Researcher: The target is a DUF4325 domain-containing protein from Pseudomonadota.

Target sequence: MEYSGNIMTNQKIITVVKDYSKSPYGRYSNEVQAGEEDTTGERFRKELLEPALHQYDYVIVDLTGYNRYARSFIDEAFGGLISSGAFTLHDLQQKLSYRHDDLPSIVELIRSRIEWAEEMRHIE

Starting nanobody, numbered sequentially rather than by an antibody scheme: QLQLVESGGGLVQAGGSMRLSCAASGSLSGRVTGWHRQAPGKQRELVAAIFKDETRYDDSVKGRFTISRDNTKNTVYLQMNSLKVEDTAVYYCARRASLRTDEAYWGQGTQVTVSS

Predicted starting complex, target first:
Amino acid sequence: MEYSGNIMTNQKIITVVKDYSKSPYGRYSNEVQAGEEDTTGERFRKELLEPALHQYDYVIVDLTGYNRYARSFIDEAFGGLISSGAFTLHDLQQKLSYRHDDLPSIVELIRSRIEWAEEMRHIE
Amino acid sequence: QLQLVESGGGLVQAGGSMRLSCAASGSLSGRVTGWHRQAPGKQRELVAAIFKDETRYDDSVKGRFTISRDNTKNTVYLQMNSLKVEDTAVYYCARRASLRTDEAYWGQGTQVTVSS
């Protein structure tokens, strides 16, 4: 990040298929069978996404390269940012973007799961 | 200020059914609305919530209770089937006020009593 411009954000790109798993699956780590790799939404959020959101000014999650994300994975990876108490919708609007070059439906799913988590944040 | 008024409570025998209504003074469709309950001596707990086409239920009521919404009447319902004595509580309707605050609007509650 350049000093004089410090308006230039320190950003991170997380490419799911490169940095995490070629075929992520599952919601919670405690549901992973013994001997199986943990590729859950919970682990992605706790080990990659939340640390990046705390460390960098802006985070881009590129979901391109896999087309079968389950809703439960998306709920825990992205909705979990809010439901865990770590972030609010306002925080994420300032710090997070996500993309999938082939499937707009994945982007819409992420948006809807974040919206749902924010709505539930205060009624529960 | 949005006002919420619960109705439909009363006395019912175990195994019976009852439908609660939450009438709002304005639109409910823009934010999550939920049913909460508070039994004597216990903390208030979320029972069911609805936002757009999605619902969520407490595990203790899944398969027995159904939340629904009628946008033309600004009303949310809780259909309660297979009632148990432990469902006895004051039931409250709540609707989140806005995304910018932590506040919700609450109704005054309606008593549900399930007798054995």

Modeller: Nothing here is measured; the structures and the effects of the edits are all computed predictions.

Researcher: The first round changes the binder's aspartate 102 to tryptophan, in CDR3. What happens?

Modeller: Predicted affinity falls sharply. Asp102 lies against the target's His122 and hydrogen-bonds to it. With tryptophan, the binder has no reliable placement on the target, so there are no new contacts to interpret. The large ring may be hard to accommodate here. The starting sequence remains the working design.

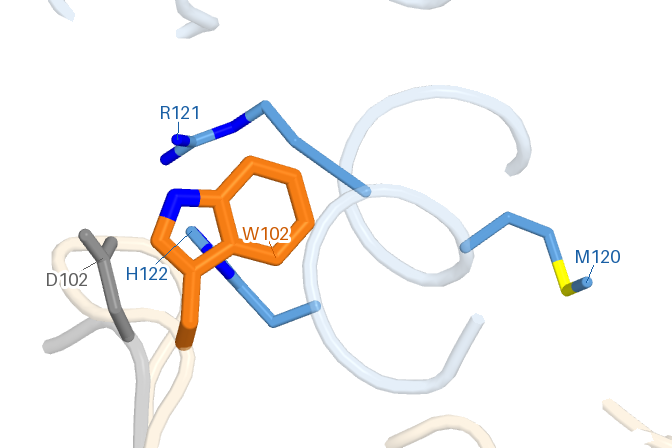
Aspartate 102 to tryptophan, laid onto the earlier design's pose, with the old side chain gray, the new one orange and target residues Met120, Arg121 and His122 blue. Dashes in these pictures mark polar contacts in a single prediction; a bond that most other predictions lack is treated as absent in the text.

Researcher: What about leucine 99 to valine, also in CDR3?

Modeller: Predicted affinity is essentially unchanged, and the edit is not kept. Leu99 rests against the target's Glu118, whereas the shorter valine makes no consistent contact. Meanwhile, the binder's Arg96 gains a salt bridge to target Glu119, which may offset the loss.

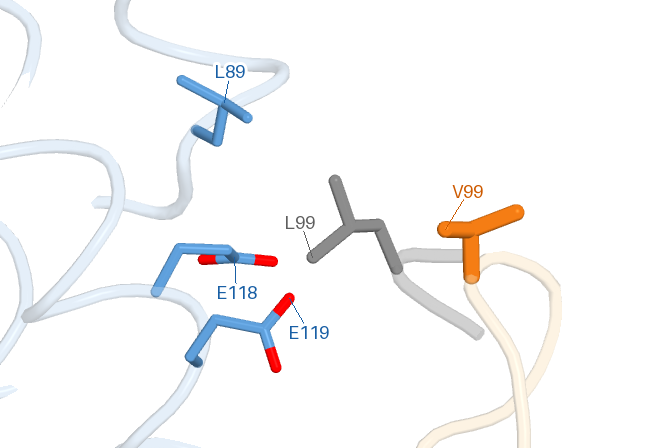
Leucine 99 to valine, with target residues Leu89, Glu118 and Glu119.

Researcher: And alanine 94 to glutamine, at the start of CDR3?

Modeller: That is predicted to boost binding, and Gln94 enters the working design. Both side chains touch the target's Ile123, but the surroundings shift. The binder's Leu46 gains contact with Ile123 as its His36 stops packing there, and its Leu99 replaces Arg96 in packing against target Glu119. The longer glutamine may fill the space beside Ile123 better.

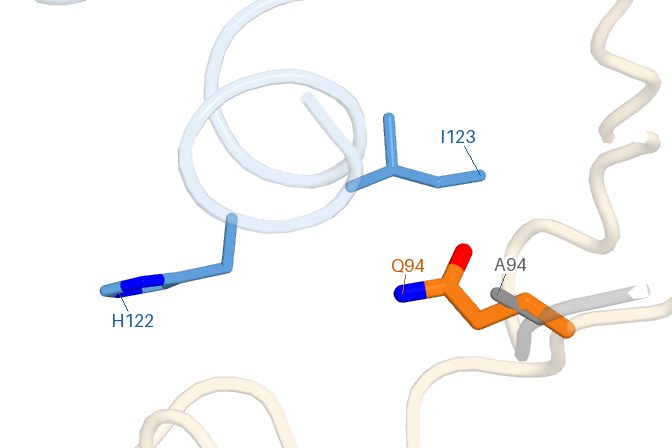
Alanine 94 to glutamine, with target residues His122 and Ile123.

Researcher: In CDR1, what does valine 32 to alanine do?

Modeller: Predicted binding stays about level, so the working design keeps valine. Alanine preserves the backbone hydrogen bond to target Glu119 and the contact with Ile123, but no longer packs against Glu119. The binder's Ala49 now reaches Ile123, while its Leu99 loses target Glu118 and Glu119 and its Arg96 loses a hydrogen bond to the Glu119 backbone. In this setting, the changes appear to cancel.

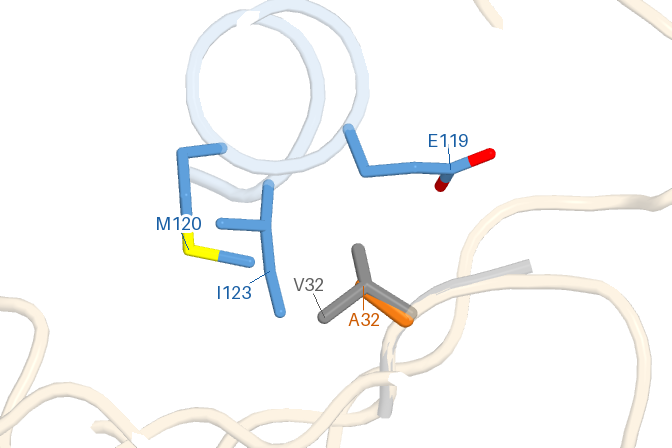
Valine 32 to alanine, with target residues Glu119, Met120 and Ile123.

Researcher: How does aspartate 102 to tyrosine fare in CDR3?

Modeller: It is predicted to diminish binding and is dropped. Tyrosine still lies against the target's His122 but lacks aspartate's hydrogen bond to it. Taken with tryptophan, this suggests that a small polar side chain suits the position better than an aromatic ring.

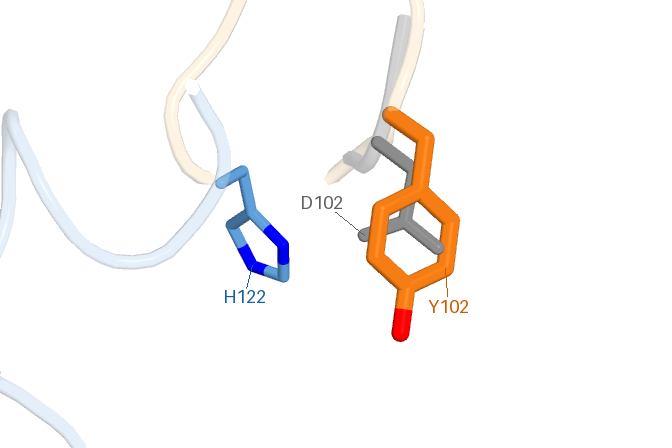
Aspartate 102 to tyrosine, with target residue His122.

Researcher: What follows from lysine 52 to tyrosine, in CDR2?

Modeller: A large fall in predicted affinity, so lysine stays. Lys52 forms a salt bridge with the target's Glu115, despite sitting near the similarly charged Arg111. The tyrosine variant cannot be positioned with confidence. Losing the charge pair is a plausible cause, though the ring's bulk could also matter.

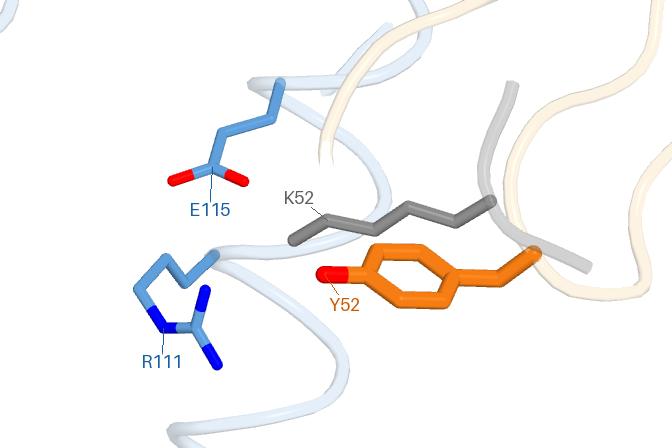
Lysine 52 to tyrosine, with target residues Arg111 and Glu115.

Researcher: And valine 32 to phenylalanine, in CDR1?

Modeller: This is predicted to diminish binding greatly, and it is set aside. Val32 sits against target Glu119 and Ile123, with its backbone hydrogen-bonded to Glu119. No dependable complex emerges with phenylalanine. Where the main chain comes so close to the target, there is probably little room for a ring.

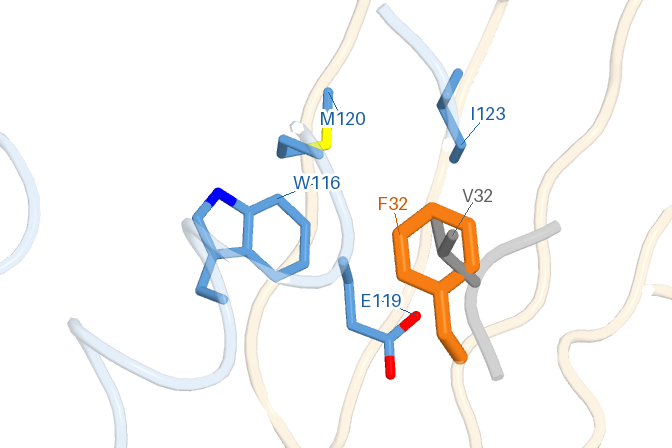
Valine 32 to phenylalanine, with target residues Trp116, Glu119, Met120 and Ile123.

Researcher: The next round changes arginine 96 to valine, in CDR3. What is the result?

Modeller: Predicted affinity rises, and Val96 joins Gln94 in the working design. Arginine makes a salt bridge with target Glu118 and hydrogen bonds to His122 and the backbones of Glu118 and Glu119, but it also lies near the target's positive Arg121. Valine gives up those polar links, stays against His122 and adds Ile123. The binder's Leu99 now meets His122 as well, forming a backbone hydrogen bond to it, while its Asp102 loses its hydrogen bond there.

Researcher: Why would giving up a salt bridge help?

Modeller: Polar contacts must repay the cost of shedding water, so they can be worth less than they appear. Compact nonpolar packing, relief from charge repulsion and a better seated loop may together outweigh them.

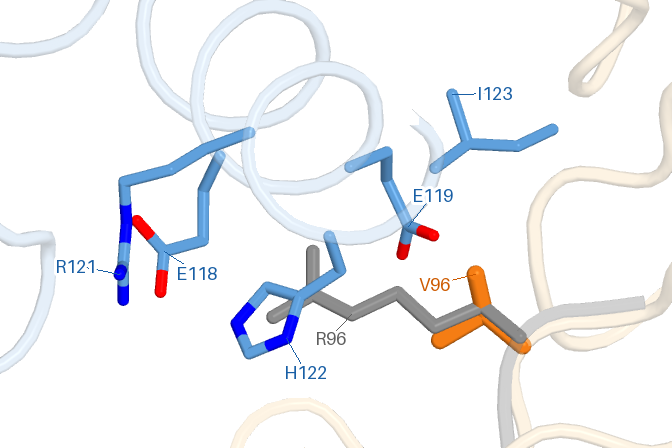
Arginine 96 to valine, with target residues Glu118, Glu119, Arg121, His122 and Ile123.

Researcher: What about alanine 104 to leucine, further along CDR3?

Modeller: Predicted affinity falls, so alanine is retained. Ala104 has no lasting contact with the target, and leucine only grazes target His122. The binder's Asp102 regains its hydrogen bond to His122, so that bond alone does not ensure an improvement. The contacts do not explain the decline.

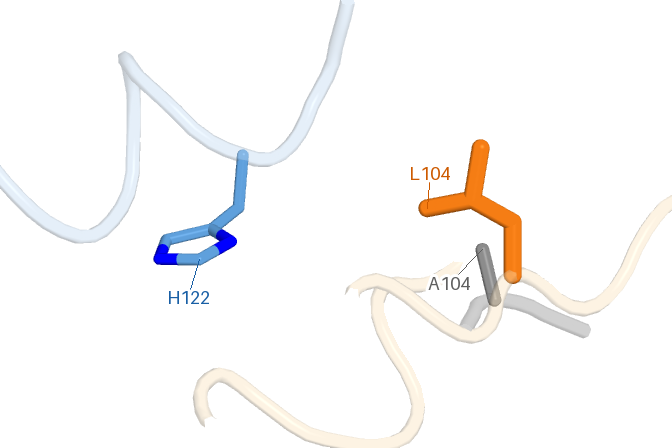
Alanine 104 to leucine, with target residue His122.

Researcher: How does glycine 30 to tyrosine, in CDR1, turn out?

Modeller: It is predicted to diminish binding and is not carried forward. Gly30 just brushes target Glu119, and tyrosine finds no stable partner. Elsewhere, the binder's Gln94 loses target Ile123 and its Leu99 loses target Glu118. Glycine may allow a loop shape that helps the rest of the interface settle.

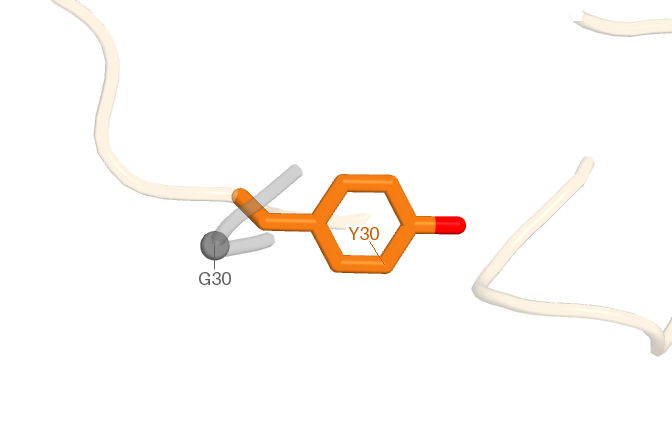
Glycine 30 to tyrosine, with no target residue near enough to be drawn.

Researcher: And glutamine 94 to tryptophan, in CDR3?

Modeller: Predicted affinity falls steeply, and Gln94 stays. Glutamine rests on the target's Ile123, while the tryptophan variant's placement is too uncertain to read. Since glutamine outperforms both alanine and tryptophan, the site seems to welcome some length but not a broad, rigid ring.

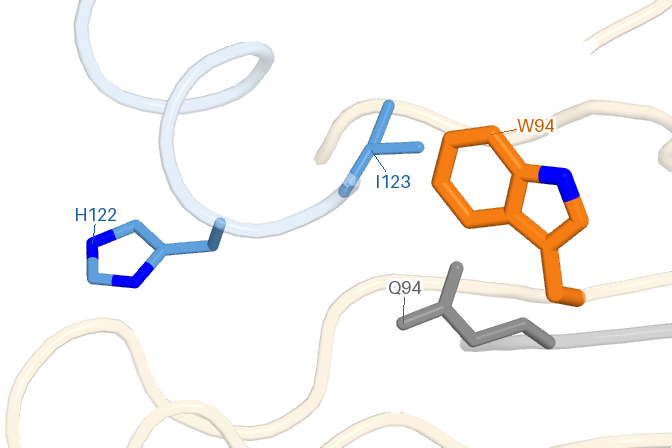
Glutamine 94 to tryptophan, with target residues His122 and Ile123.

Researcher: What does leucine 99 to serine do in the same loop?

Modeller: The edit is predicted to diminish binding, so it is discarded. In the working design, Leu99 lies across target Glu118, Glu119 and His122, with a backbone hydrogen bond to His122. Serine holds none of these, although the binder's Arg31 gains packing against Glu119. It is probably too small to anchor this part of the loop.

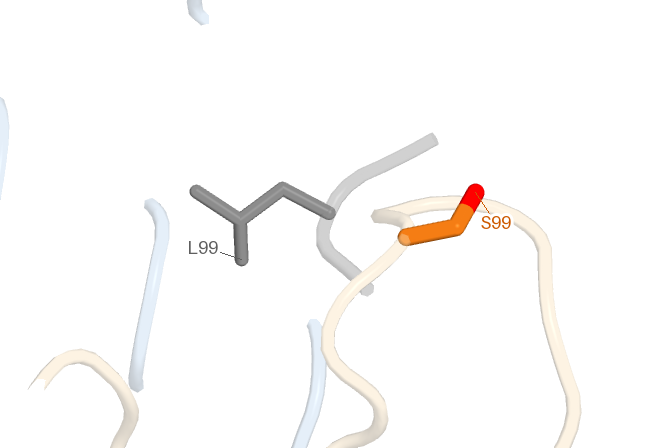
Leucine 99 to serine, with the old binder laid onto the new pose and no target residue near enough to be drawn.

Researcher: And leucine 99 to histidine?

Modeller: Predicted affinity falls here too, and leucine remains. Histidine keeps the packing and backbone hydrogen bond with target His122 but loses Glu118 and Glu119. Leucine's branched hydrocarbon may fit the carbon stems of those glutamates better than a flat, polar ring does.

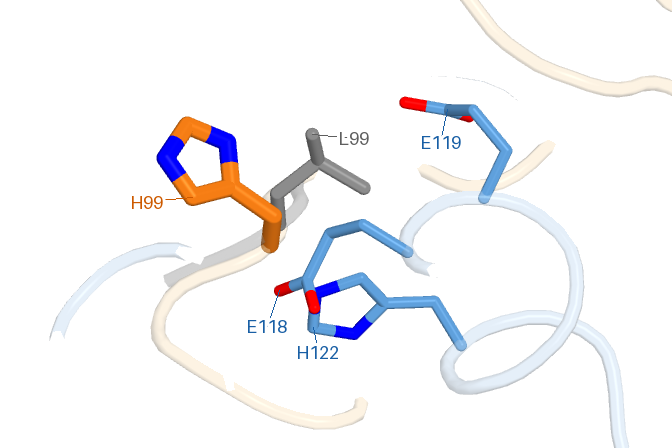
Leucine 99 to histidine, with target residues Glu118, Glu119 and His122.

Researcher: Still in CDR3, what happens with valine 96 to leucine?

Modeller: It is predicted to diminish binding, so Val96 stays. Leucine touches target His122 and Ile123 just as valine does, and the binder's Arg31 gains packing against target Glu119. However, the binder's Leu99 loses Glu118, Glu119 and its backbone hydrogen bond to His122. The extra length seems to keep the local contacts at a neighbour's expense.

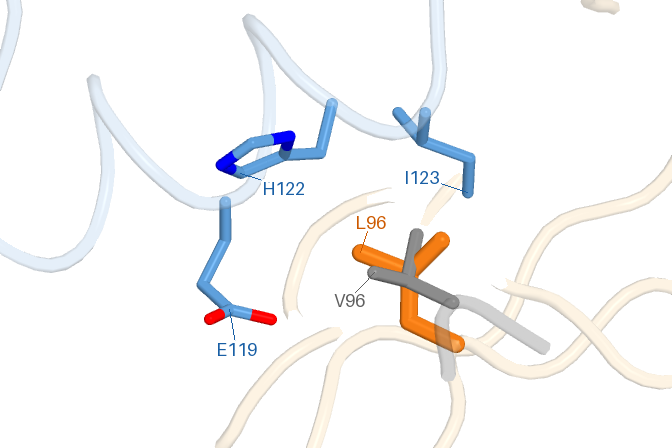
Valine 96 to leucine, with target residues Glu119, His122 and Ile123.

Researcher: What about threonine 33 to serine, in CDR1?

Modeller: Predicted affinity falls, and threonine is kept. Either residue makes only glancing contact with target Ile123, so the interface offers no clear explanation. Threonine's branched side chain might support the binder's own local structure.

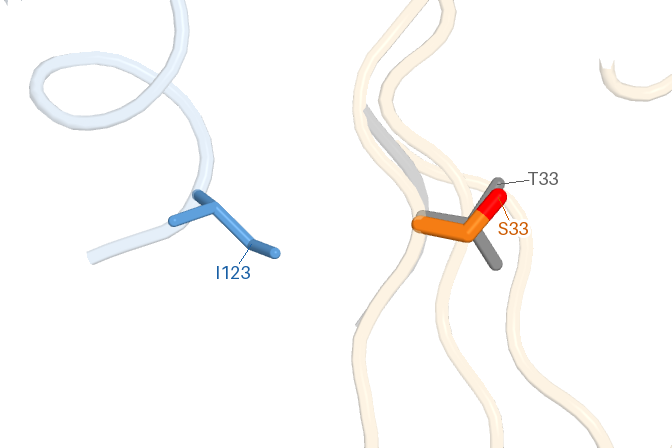
Threonine 33 to serine, with target residue Ile123.

Researcher: This round returns to valine 32 to alanine, in CDR1. How does it fare?

Modeller: This time it is predicted to boost binding, and Ala32 enters the working design. Alanine keeps both the backbone hydrogen bond and the packing with target Glu119. It gives up target Ile123, while the binder's framework His36 gains a hydrogen bond to that residue's backbone.

Researcher: Why does the same edit give a different answer?

Modeller: The only sequence difference from the earlier attempt is valine in place of arginine at binder position 96. With Val96 covering target Ile123, a smaller residue at 32 may cost little and let the binder sit more snugly. An edit's value can depend on the residues around it.

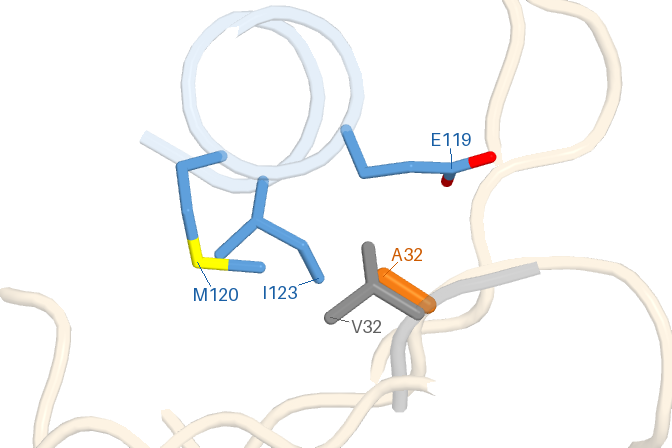
Valine 32 to alanine, with target residues Glu119, Met120 and Ile123.

Researcher: And valine 96 to tryptophan, in CDR3?

Modeller: Predicted affinity falls a long way, so the edit is dropped. Tryptophan stays against target His122 and adds a hydrogen bond to it, but loses Ile123. The binder's Leu99 and Thr101 both lose backbone hydrogen bonds to His122, and Leu99 also leaves target Glu119. As with leucine, added bulk appears to unseat the loop.

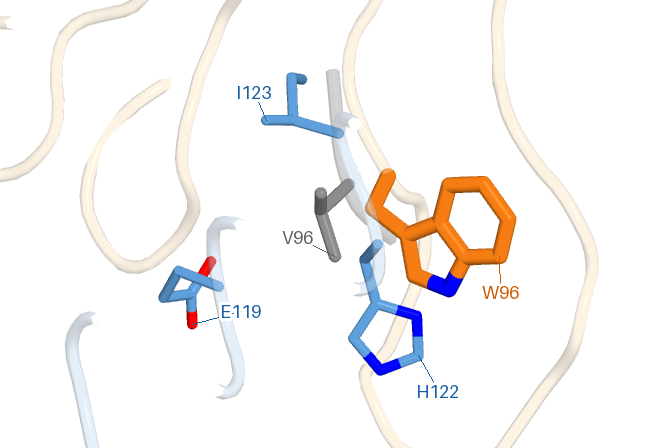
Valine 96 to tryptophan, with target residues Glu119, His122 and Ile123.

Researcher: What does glutamate 54 to isoleucine do, in CDR2?

Modeller: It is predicted to diminish binding severely, and Glu54 stays. Glutamate forms salt bridges with the target's Arg71 and Arg113 and leans on Trp116. Isoleucine touches Arg113 and Trp116 but has no charge to offer the arginines, which probably accounts for the loss.

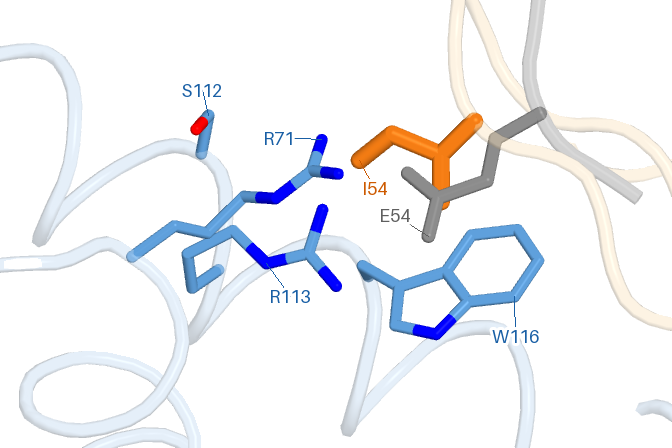
Glutamate 54 to isoleucine, with target residues Arg71, Ser112, Arg113 and Trp116.

Researcher: Which design comes out best overall?

Modeller: The one combining alanine 94 to glutamine, arginine 96 to valine and valine 32 to alanine. Its predicted affinity is far above that of the starting design, and its interface is modelled with confidence.

Its sequence: QLQLVESGGGLVQAGGSMRLSCAASGSLSGRATGWHRQAPGKQRELVAAIFKDETRYDDSVKGRFTISRDNTKNTVYLQMNSLKVEDTAVYYCQRVASLRTDEAYWGQGTQVTVSS

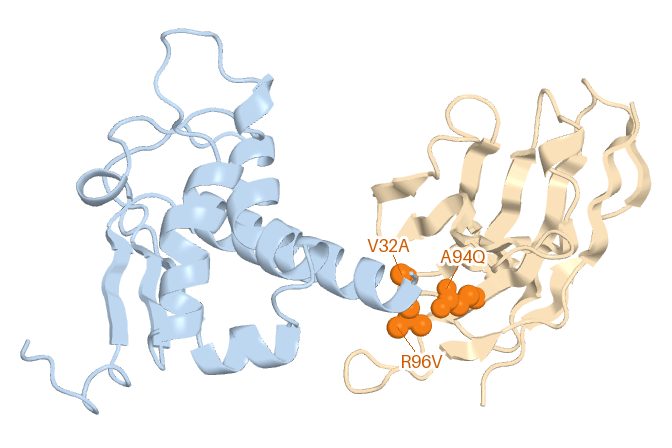
The whole final complex, with the target pale blue, the binder pale orange and the side chains that differ from the start as orange spheres.

Researcher: So what does this target want from a binder?

Modeller: The predictions favor matched charges and compact packing along the target helix that carries Arg113 through Ile123. In CDR2, they favor an acidic Glu54 facing target Arg71 and Arg113, and a basic Lys52 facing Glu115. The binder's Arg31 and Arg56 pair with target Glu119 and Glu124 respectively, and its Phe51 and Ala49 cover Trp116 and Met120, though no round tests those positions.

Around target Glu118, Glu119, His122 and Ile123, the predictions favor glutamine at binder position 94, valine at 96 and leucine at 99, plus alanine at 32 once Val96 is present. Backbone hydrogen bonds from binder positions 32, 99 and 101 complete that patch. They disfavor aromatic rings at 30, 32, 52, 94, 96 and 102, leucine at 96 or 104, serine at 33 or 99, histidine at 99, and giving up the CDR2 salt bridges.